The target was Csm2, a CRISPR system protein from Cruoricaptor ignavus. Its binding site was a charged helical surface with exposed tyrosines and adjoining loops.

Target sequence: MPTMTEMANDVKTKYFSQTFDNLLKLGDSEKAKDMDIDKTFKDIEGFIEYTYATNNPNRKQESITTHQLRNVFSKIVGVKEVSELKMIRPNLAYISARQSNKKAKEFMSFVDLLIQNVNSKEQLESFKKTMEAFVAYHKFHK

Starting nanobody (VHH): EVQLVESGGGVVQPGGSLRLSCVASRIIFRPYDMAWYRQTPGNQRDWLATIIFRGSANYADSVKGRFTVSRDNAKNTVYLQMNSLRPEDTALYYCRDLGDDYWGQGTLVTVSS

This is the structural model for those sequences.
Amino acid sequence: MPTMTEMANDVKTKYFSQTFDNLLKLGDSEKAKDMDIDKTFKDIEGFIEYTYATNNPNRKQESITTHQLRNVFSKIVGVKEVSELKMIRPNLAYISARQSNKKAKEFMSFVDLLIQNVNSKEQLESFKKTMEAFVAYHKFHK
Amino acid sequence: EVQLVESGGGVVQPGGSLRLSCVASRIIFRPYDMAWYRQTPGNQRDWLATIIFRGSANYADSVKGRFTVSRDNAKNTVYLQMNSLRPEDTALYYCRDLGDDYWGQGTLVTVSS
Repeated sequence: MPTMTEMANDVKTKYFSQTFDNLLKLGDSEKAKDMDIDKTFKDIEGFIEYTYATNNPNRKQESITTHQLRNVFSKIVGVKEVSELKMIRPNLAYISARQSNKKAKEFMSFVDLLIQNVNSKEQLESFKKTMEAFVAYHKFHK
Repeated sequence: EVQLVESGGGVVQPGGSLRLSCVASRIIFRPYDMAWYRQTPGNQRDWLATIIFRGSANYADSVKGRFTVSRDNAKNTVYLQMNSLRPEDTALYYCRDLGDDYWGQGTLVTVSS
């Protein structure tokens, strides 16, 4: 079983190799001018489609559900300070450990990696925009 | 279940080009993300590139600028165009369905004089 760090880094490599840093800049209008926003949202969409989509009806339970995604988002949306966000990490690790669903574990691990890289209020707001995009693309493909 | 068949491997001189294909068969209801990997004897498979359904791609630093991944969704096929090939590109090349984690059997690329 890969570790949370290994799962998160695998997602970063396969889906966000060129755009990972952008996920924490979306809410900063000055930094957003210098990024390829379209590619960033395409990478988000591709990752979220991976977490939901399957060509095998016998593997539907191996996909993240809207309920699981909303649970993660609800813990994050009201956070106002970076320190409050860091305090959520043990709860995310607990939730991830209880998942039998590989894609849910990968998603939780990647969210934890993003949180680890949030060190300013601007990045916190950008992280929230990224989480909003995750929810939005999941609802669209459901 | 999805079956993946790679083709297009062969022997090529340094500086040459090859185009690999990966055909997905069986019932494919939703488009899904695909990746290319390669493996040399005694080593783990190395990720090279990912292409999502809508065509956006990500590349490993070792191949960026030399390799291009593309797809033809009507044919359920993903391609890897390999240019400026080097002897260190000699490997068994695999495609992988990231969504349901299926692998092909691989196609051999040998780059030598």

Numbering runs sequentially along each chain, without an antibody scheme. All structures were predicted, and every binding outcome was computed from them rather than measured. Each variant was built on, and compared with, the best design so far.

With D33F/L98K introduced, the prediction was much looser binding. In CDR1, D33 had hydrogen-bonded to target Y15, while L98 in CDR3 had rested against target K14, Y15 and Y50. The variant could not be placed reliably. Phenylalanine may have been too bulky, or the lysine repelled by target K14.

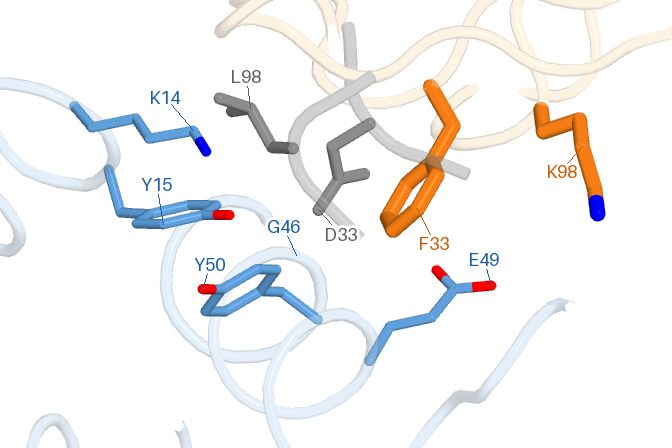
D33F/L98K near target K14, Y15, E49 and Y50, with old side chains gray, new ones orange and target residues blue. Only one of the repeated predictions is pictured each time, with dashes for its possible hydrogen bonds; the text goes by what most predictions agree on, which may be fewer bonds.

When the binder carried Y59R/D101R, its predicted affinity fell sharply. Y59 in CDR2 had only grazed target S17 and Q18, as D101 in CDR3 had target K102. No dependable pose emerged. Such light contacts explained little, though added positive charge may have suited this lysine-rich site poorly.

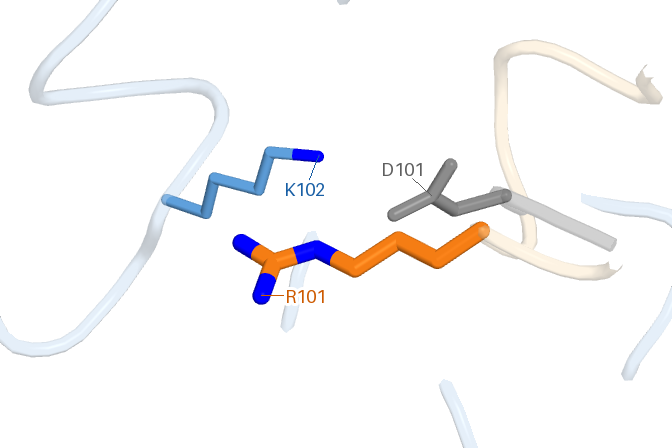
D101R beside target K102, with the variant laid onto the earlier design's pose.

My read on P31R was a predicted gain in affinity, and it was carried forward. The CDR1 proline had made no lasting contact, whereas arginine formed salt bridges with target E45 and E49. Pairing with that acidic patch probably outweighed the packing lost elsewhere, on target A53 and Y50.

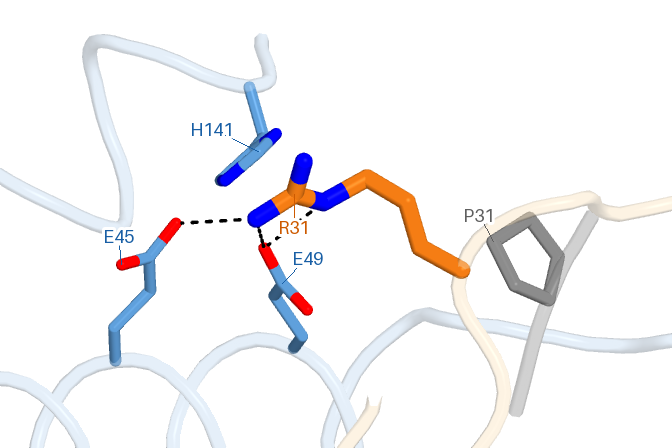
P31R with target E45, E49 and H141.

Introducing I52T/A57T/D100Y gave looser predicted binding. In CDR2, T52 lost isoleucine's contact with target K42, while T57 preserved a backbone hydrogen bond to target K39. In CDR3, Y100 lay against target N55 and N56 but gave up aspartate's hydrogen bonds to that loop and its salt bridge with target R59, plausibly the main cost.

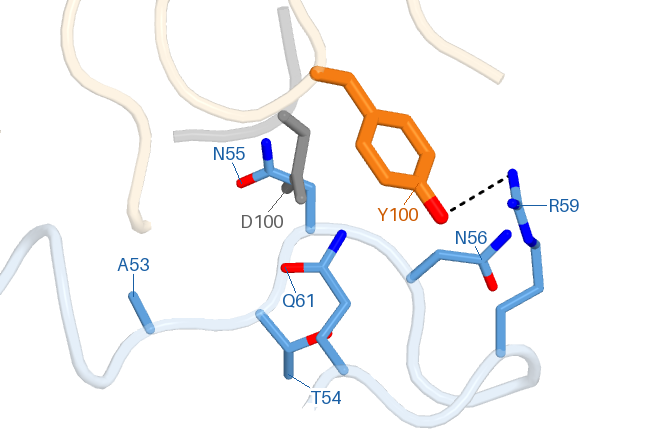
D100Y with target T54, N55, N56 and R59.

With Y59H/R96K/D100E in the binder, affinity was expected to fall steeply. The Y59 backbone had bonded to target S17, R96 in CDR3 had sat near the like charge of target K14, and D100 had gripped the target loop from T54 to R59. The modelled complex became uncertain. Glutamate's extra length may have spoiled that grip, but it was not tested alone.

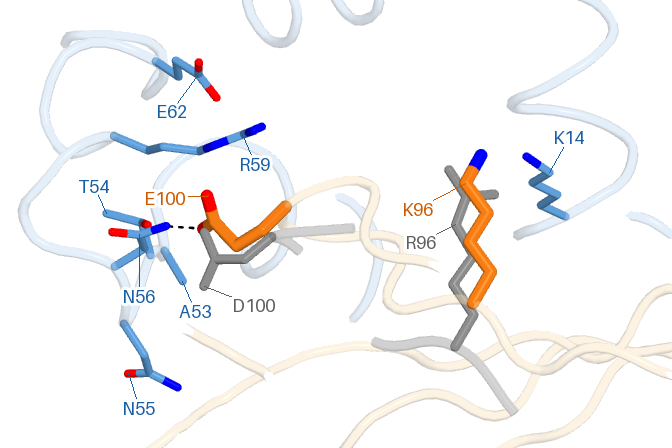
R96K/D100E with target K14, T54, N55 and R59.

D33I/I52T read as a computed gain in affinity, and both changes were kept. I33 gave up the hydrogen bond to target Y15 but packed against target Y15, E49 and Y50, and no longer set a negative charge beside that glutamate. T52 again lost touch with target K42. I inferred that swapping repulsion for nonpolar packing helped, though neither change was isolated.

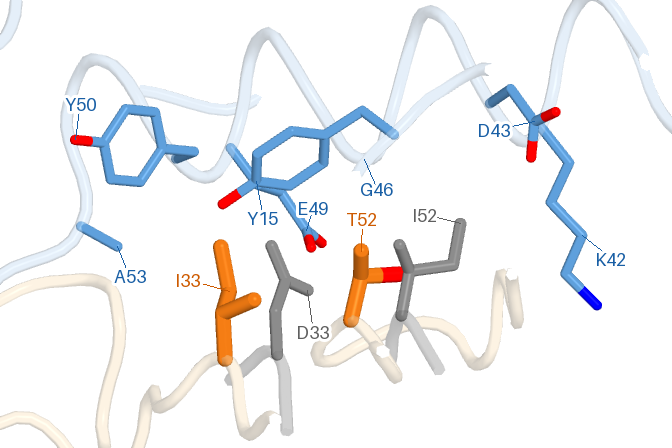
D33I/I52T with target Y15, K42, G46, E49 and Y50.

When D100Y went in alone, modelled binding was much looser. This time tyrosine retained hydrogen bonds to the backbone of target N55 and N56, but those to target T54 and R59 disappeared. A large ring apparently could not reproduce the fit of a compact carboxylate.

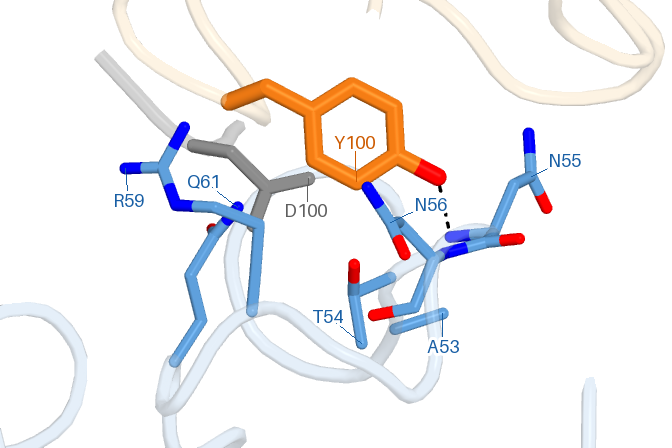
D100Y beside target T54, N55, N56 and R59.

When the binder carried D100N, its predicted affinity dropped a long way. Asparagine still bonded to target T54 and the N55 backbone, but no longer to target N56 or R59. Since it nearly matches aspartate in size, the loop seemed to need the charge or the oxygen acceptors of a carboxylate.

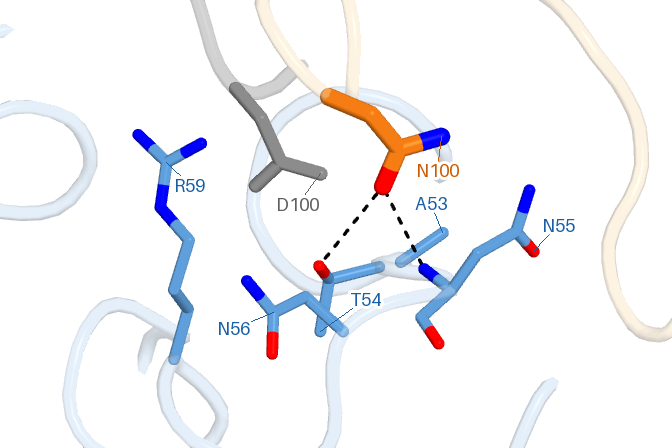
D100N with target T54, N55, N56 and R59.

My read on R31W was a predicted loss in affinity. By then, R31 hydrogen-bonded to target Y52 and the H141 backbone, and through its own backbone to target N55. Tryptophan merely brushed that asparagine, suggesting that a rigid ring could not replace arginine's flexible polar reach.

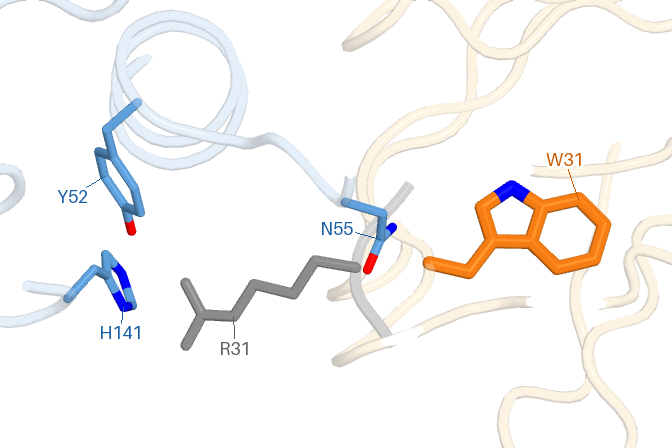
R31W with target Y52, N55 and H141.

With Y32F/S56D introduced, the prediction was tighter binding, and this became the best design so far. Position 32 in CDR1 only skimmed target N55 with either ring. In CDR2, D56 exchanged serine's hydrogen bond to target D43 for a salt bridge with target K39, while sitting near the negative charge of target D43. The bridge might have helped, but the pair did not separate the causes.

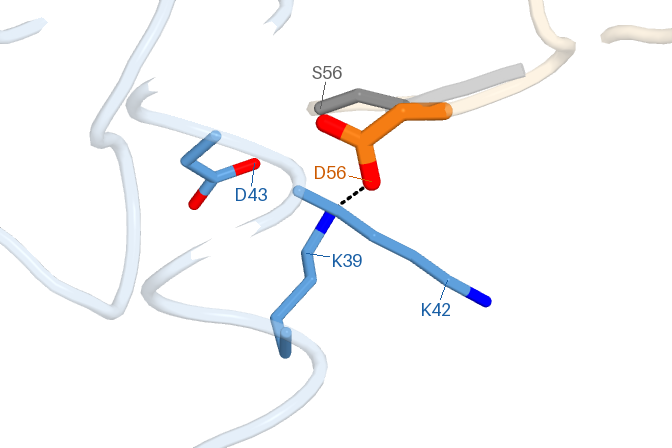
S56D with target K39, K42 and D43.

For a binder bearing T50E/D56H, computed affinity fell heavily. In CDR2, E50 bonded to target Y15 in place of threonine's bond to the target K14 backbone, and H56 traded the bridge with target K39 for a hydrogen bond to target D43. Framework Y37 and W47 also lost contacts with target K14 and T13, respectively, so the larger side chains may have displaced their neighbours.

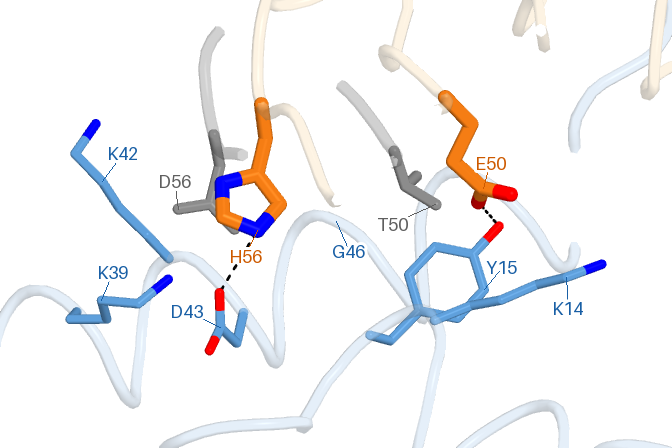
T50E/D56H with target K14, Y15, K39 and D43.

G55D/A57T/Y102L read as a predicted gain in affinity, and all three were retained. Position 55 in CDR2 had no stable contact before or after, T57 kept the backbone bond to target K39, and L102 in CDR3 lost tyrosine's faint touch on target N56 and R59. These contacts did not explain the gain. It may have been indirect, as binder I33 gained contact with target A53, and binder F53 and R54 with target E49.

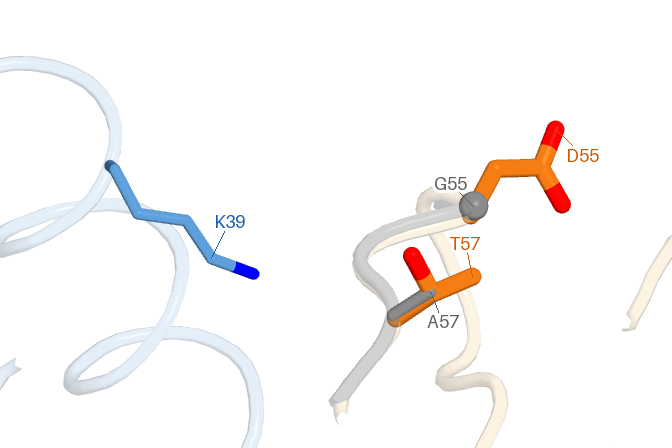
G55D/A57T near target K39.

Introducing D100V gave far looser modelled binding. Aspartate had hydrogen-bonded to target T54 and N55 and paired with the charge of target R59. Valine's nonpolar side chain can do neither, which probably explained why no trustworthy pose was found.

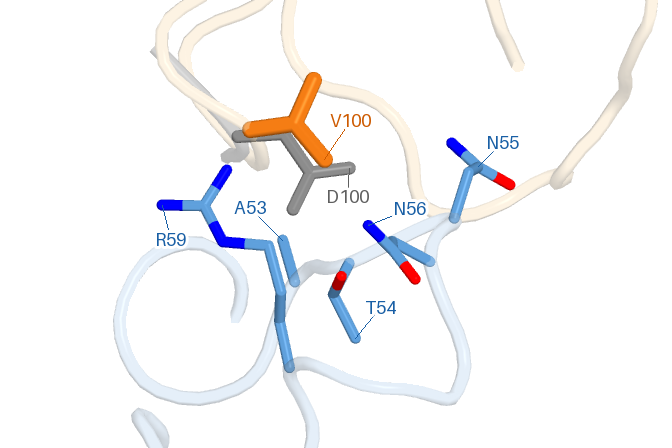
D100V near target T54, N55 and R59, with the variant laid onto the earlier design's pose.

When the binder carried F53M/D97A/G99M, its expected affinity fell sharply. F53 in CDR2 had lain against target E49, Y52 and A53. In CDR3, D97 had scarcely met target N55, and the G99 backbone had bonded to target K103. The variant's placement was uncertain, leaving lost aromatic packing and a distorted CDR3 as possible causes.

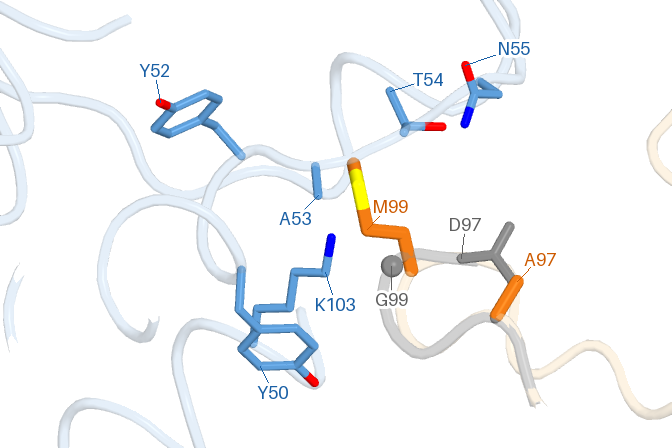
D97A/G99M near target Y50, N55 and K103, with the variant laid onto the earlier design's pose.

My read on D56E was a large loss in predicted affinity. Glutamate kept the salt bridge with target K39 and the packing on target K42 and D43, so local contacts hardly accounted for it. Its extra length may have shifted the binder, whose I33 lost target A53 and whose N58 lost target K14.

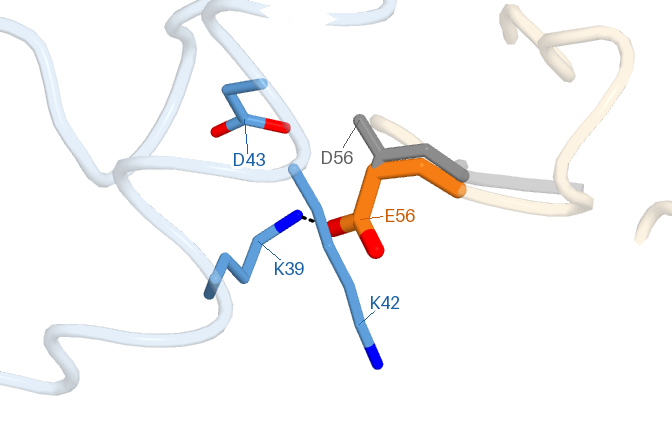
D56E with target K39, K42 and D43.

With D56A introduced, predicted binding held about steady, and D56 stayed in the design. Alanine touched only target K42, shedding both the attraction to target K39 and the repulsion from target D43. Those effects may have cancelled, and the salt bridge looked dispensable.

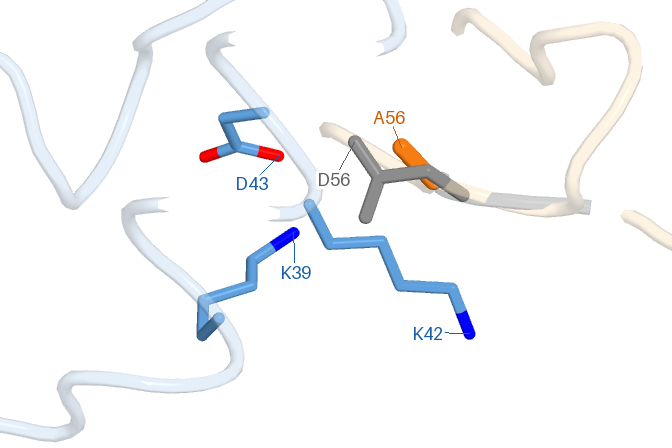
D56A with target K39, K42 and D43.

With D100S in the binder, computed affinity fell steeply. No convincing pose replaced the one in which aspartate held target T54, N55 and R59. Serine can form hydrogen bonds, but presumably lacked the reach and charge for this loop.

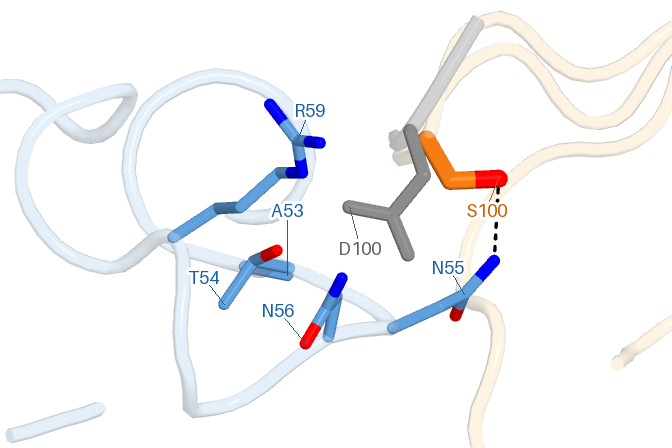
D100S with target T54, N55, N56 and R59.

I33A/D56S read as a predicted loss in affinity. A33 touched target Y15 instead of isoleucine's partners, target E49, Y50 and A53, while S56 retained only target K42. Because alanine had been tolerated at binder position 56, reduced packing at 33 seemed the likelier cause.

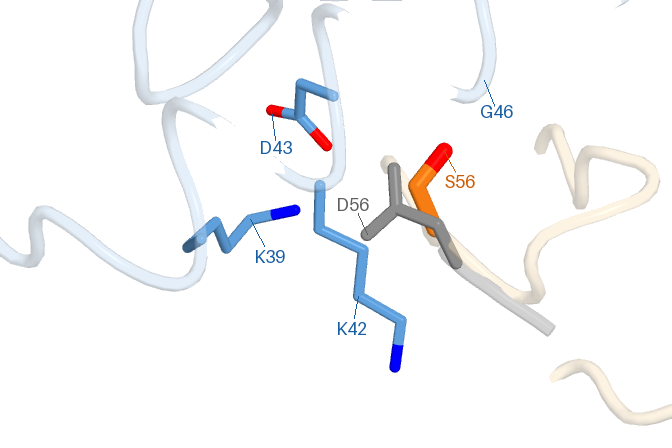
D56S with target K39, K42, D43 and G46.

The best design overall carried P31R/Y32F/D33I/I52T/G55D/S56D/A57T/Y102L. It was predicted to bind far better than the start, with a confidently modelled interface.

Final sequence: EVQLVESGGGVVQPGGSLRLSCVASRIIFRRFIMAWYRQTPGNQRDWLATITFRDDTNYADSVKGRFTVSRDNAKNTVYLQMNSLRPEDTALYYCRDLGDDLWGQGTLVTVSS

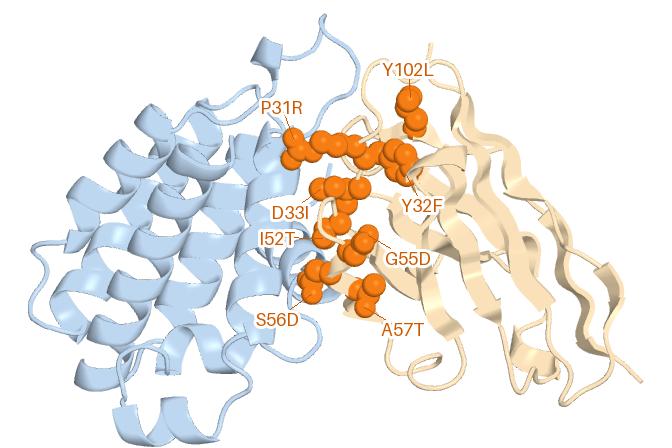
The whole final complex, with the target pale blue, the binder pale orange and side chains that differ from the start as orange spheres.

Above all, the predictions favored aspartate at binder position 100, facing target T54, N55 and R59. Tyrosine, asparagine, valine and serine each carried a large predicted cost there. In CDR1, they favored arginine at 31 over proline or tryptophan and, on evidence from paired changes, a medium-sized nonpolar residue such as isoleucine at 33, against target E49, Y50 and A53. Binder position 56 did best with a short side chain, aspartate or alanine, and poorly with glutamate.

Much of the remaining modelled interface rested on binder Y37, W47, T50, N58 and L98 around target K14, and on binder F53 and R54 around target E49, although none was changed alone. Combined changes also suggested, less firmly, avoiding bulky rings at binder positions 33 and 56, a long acidic side chain at 50, and new positive charge in CDR3 near the target's lysines.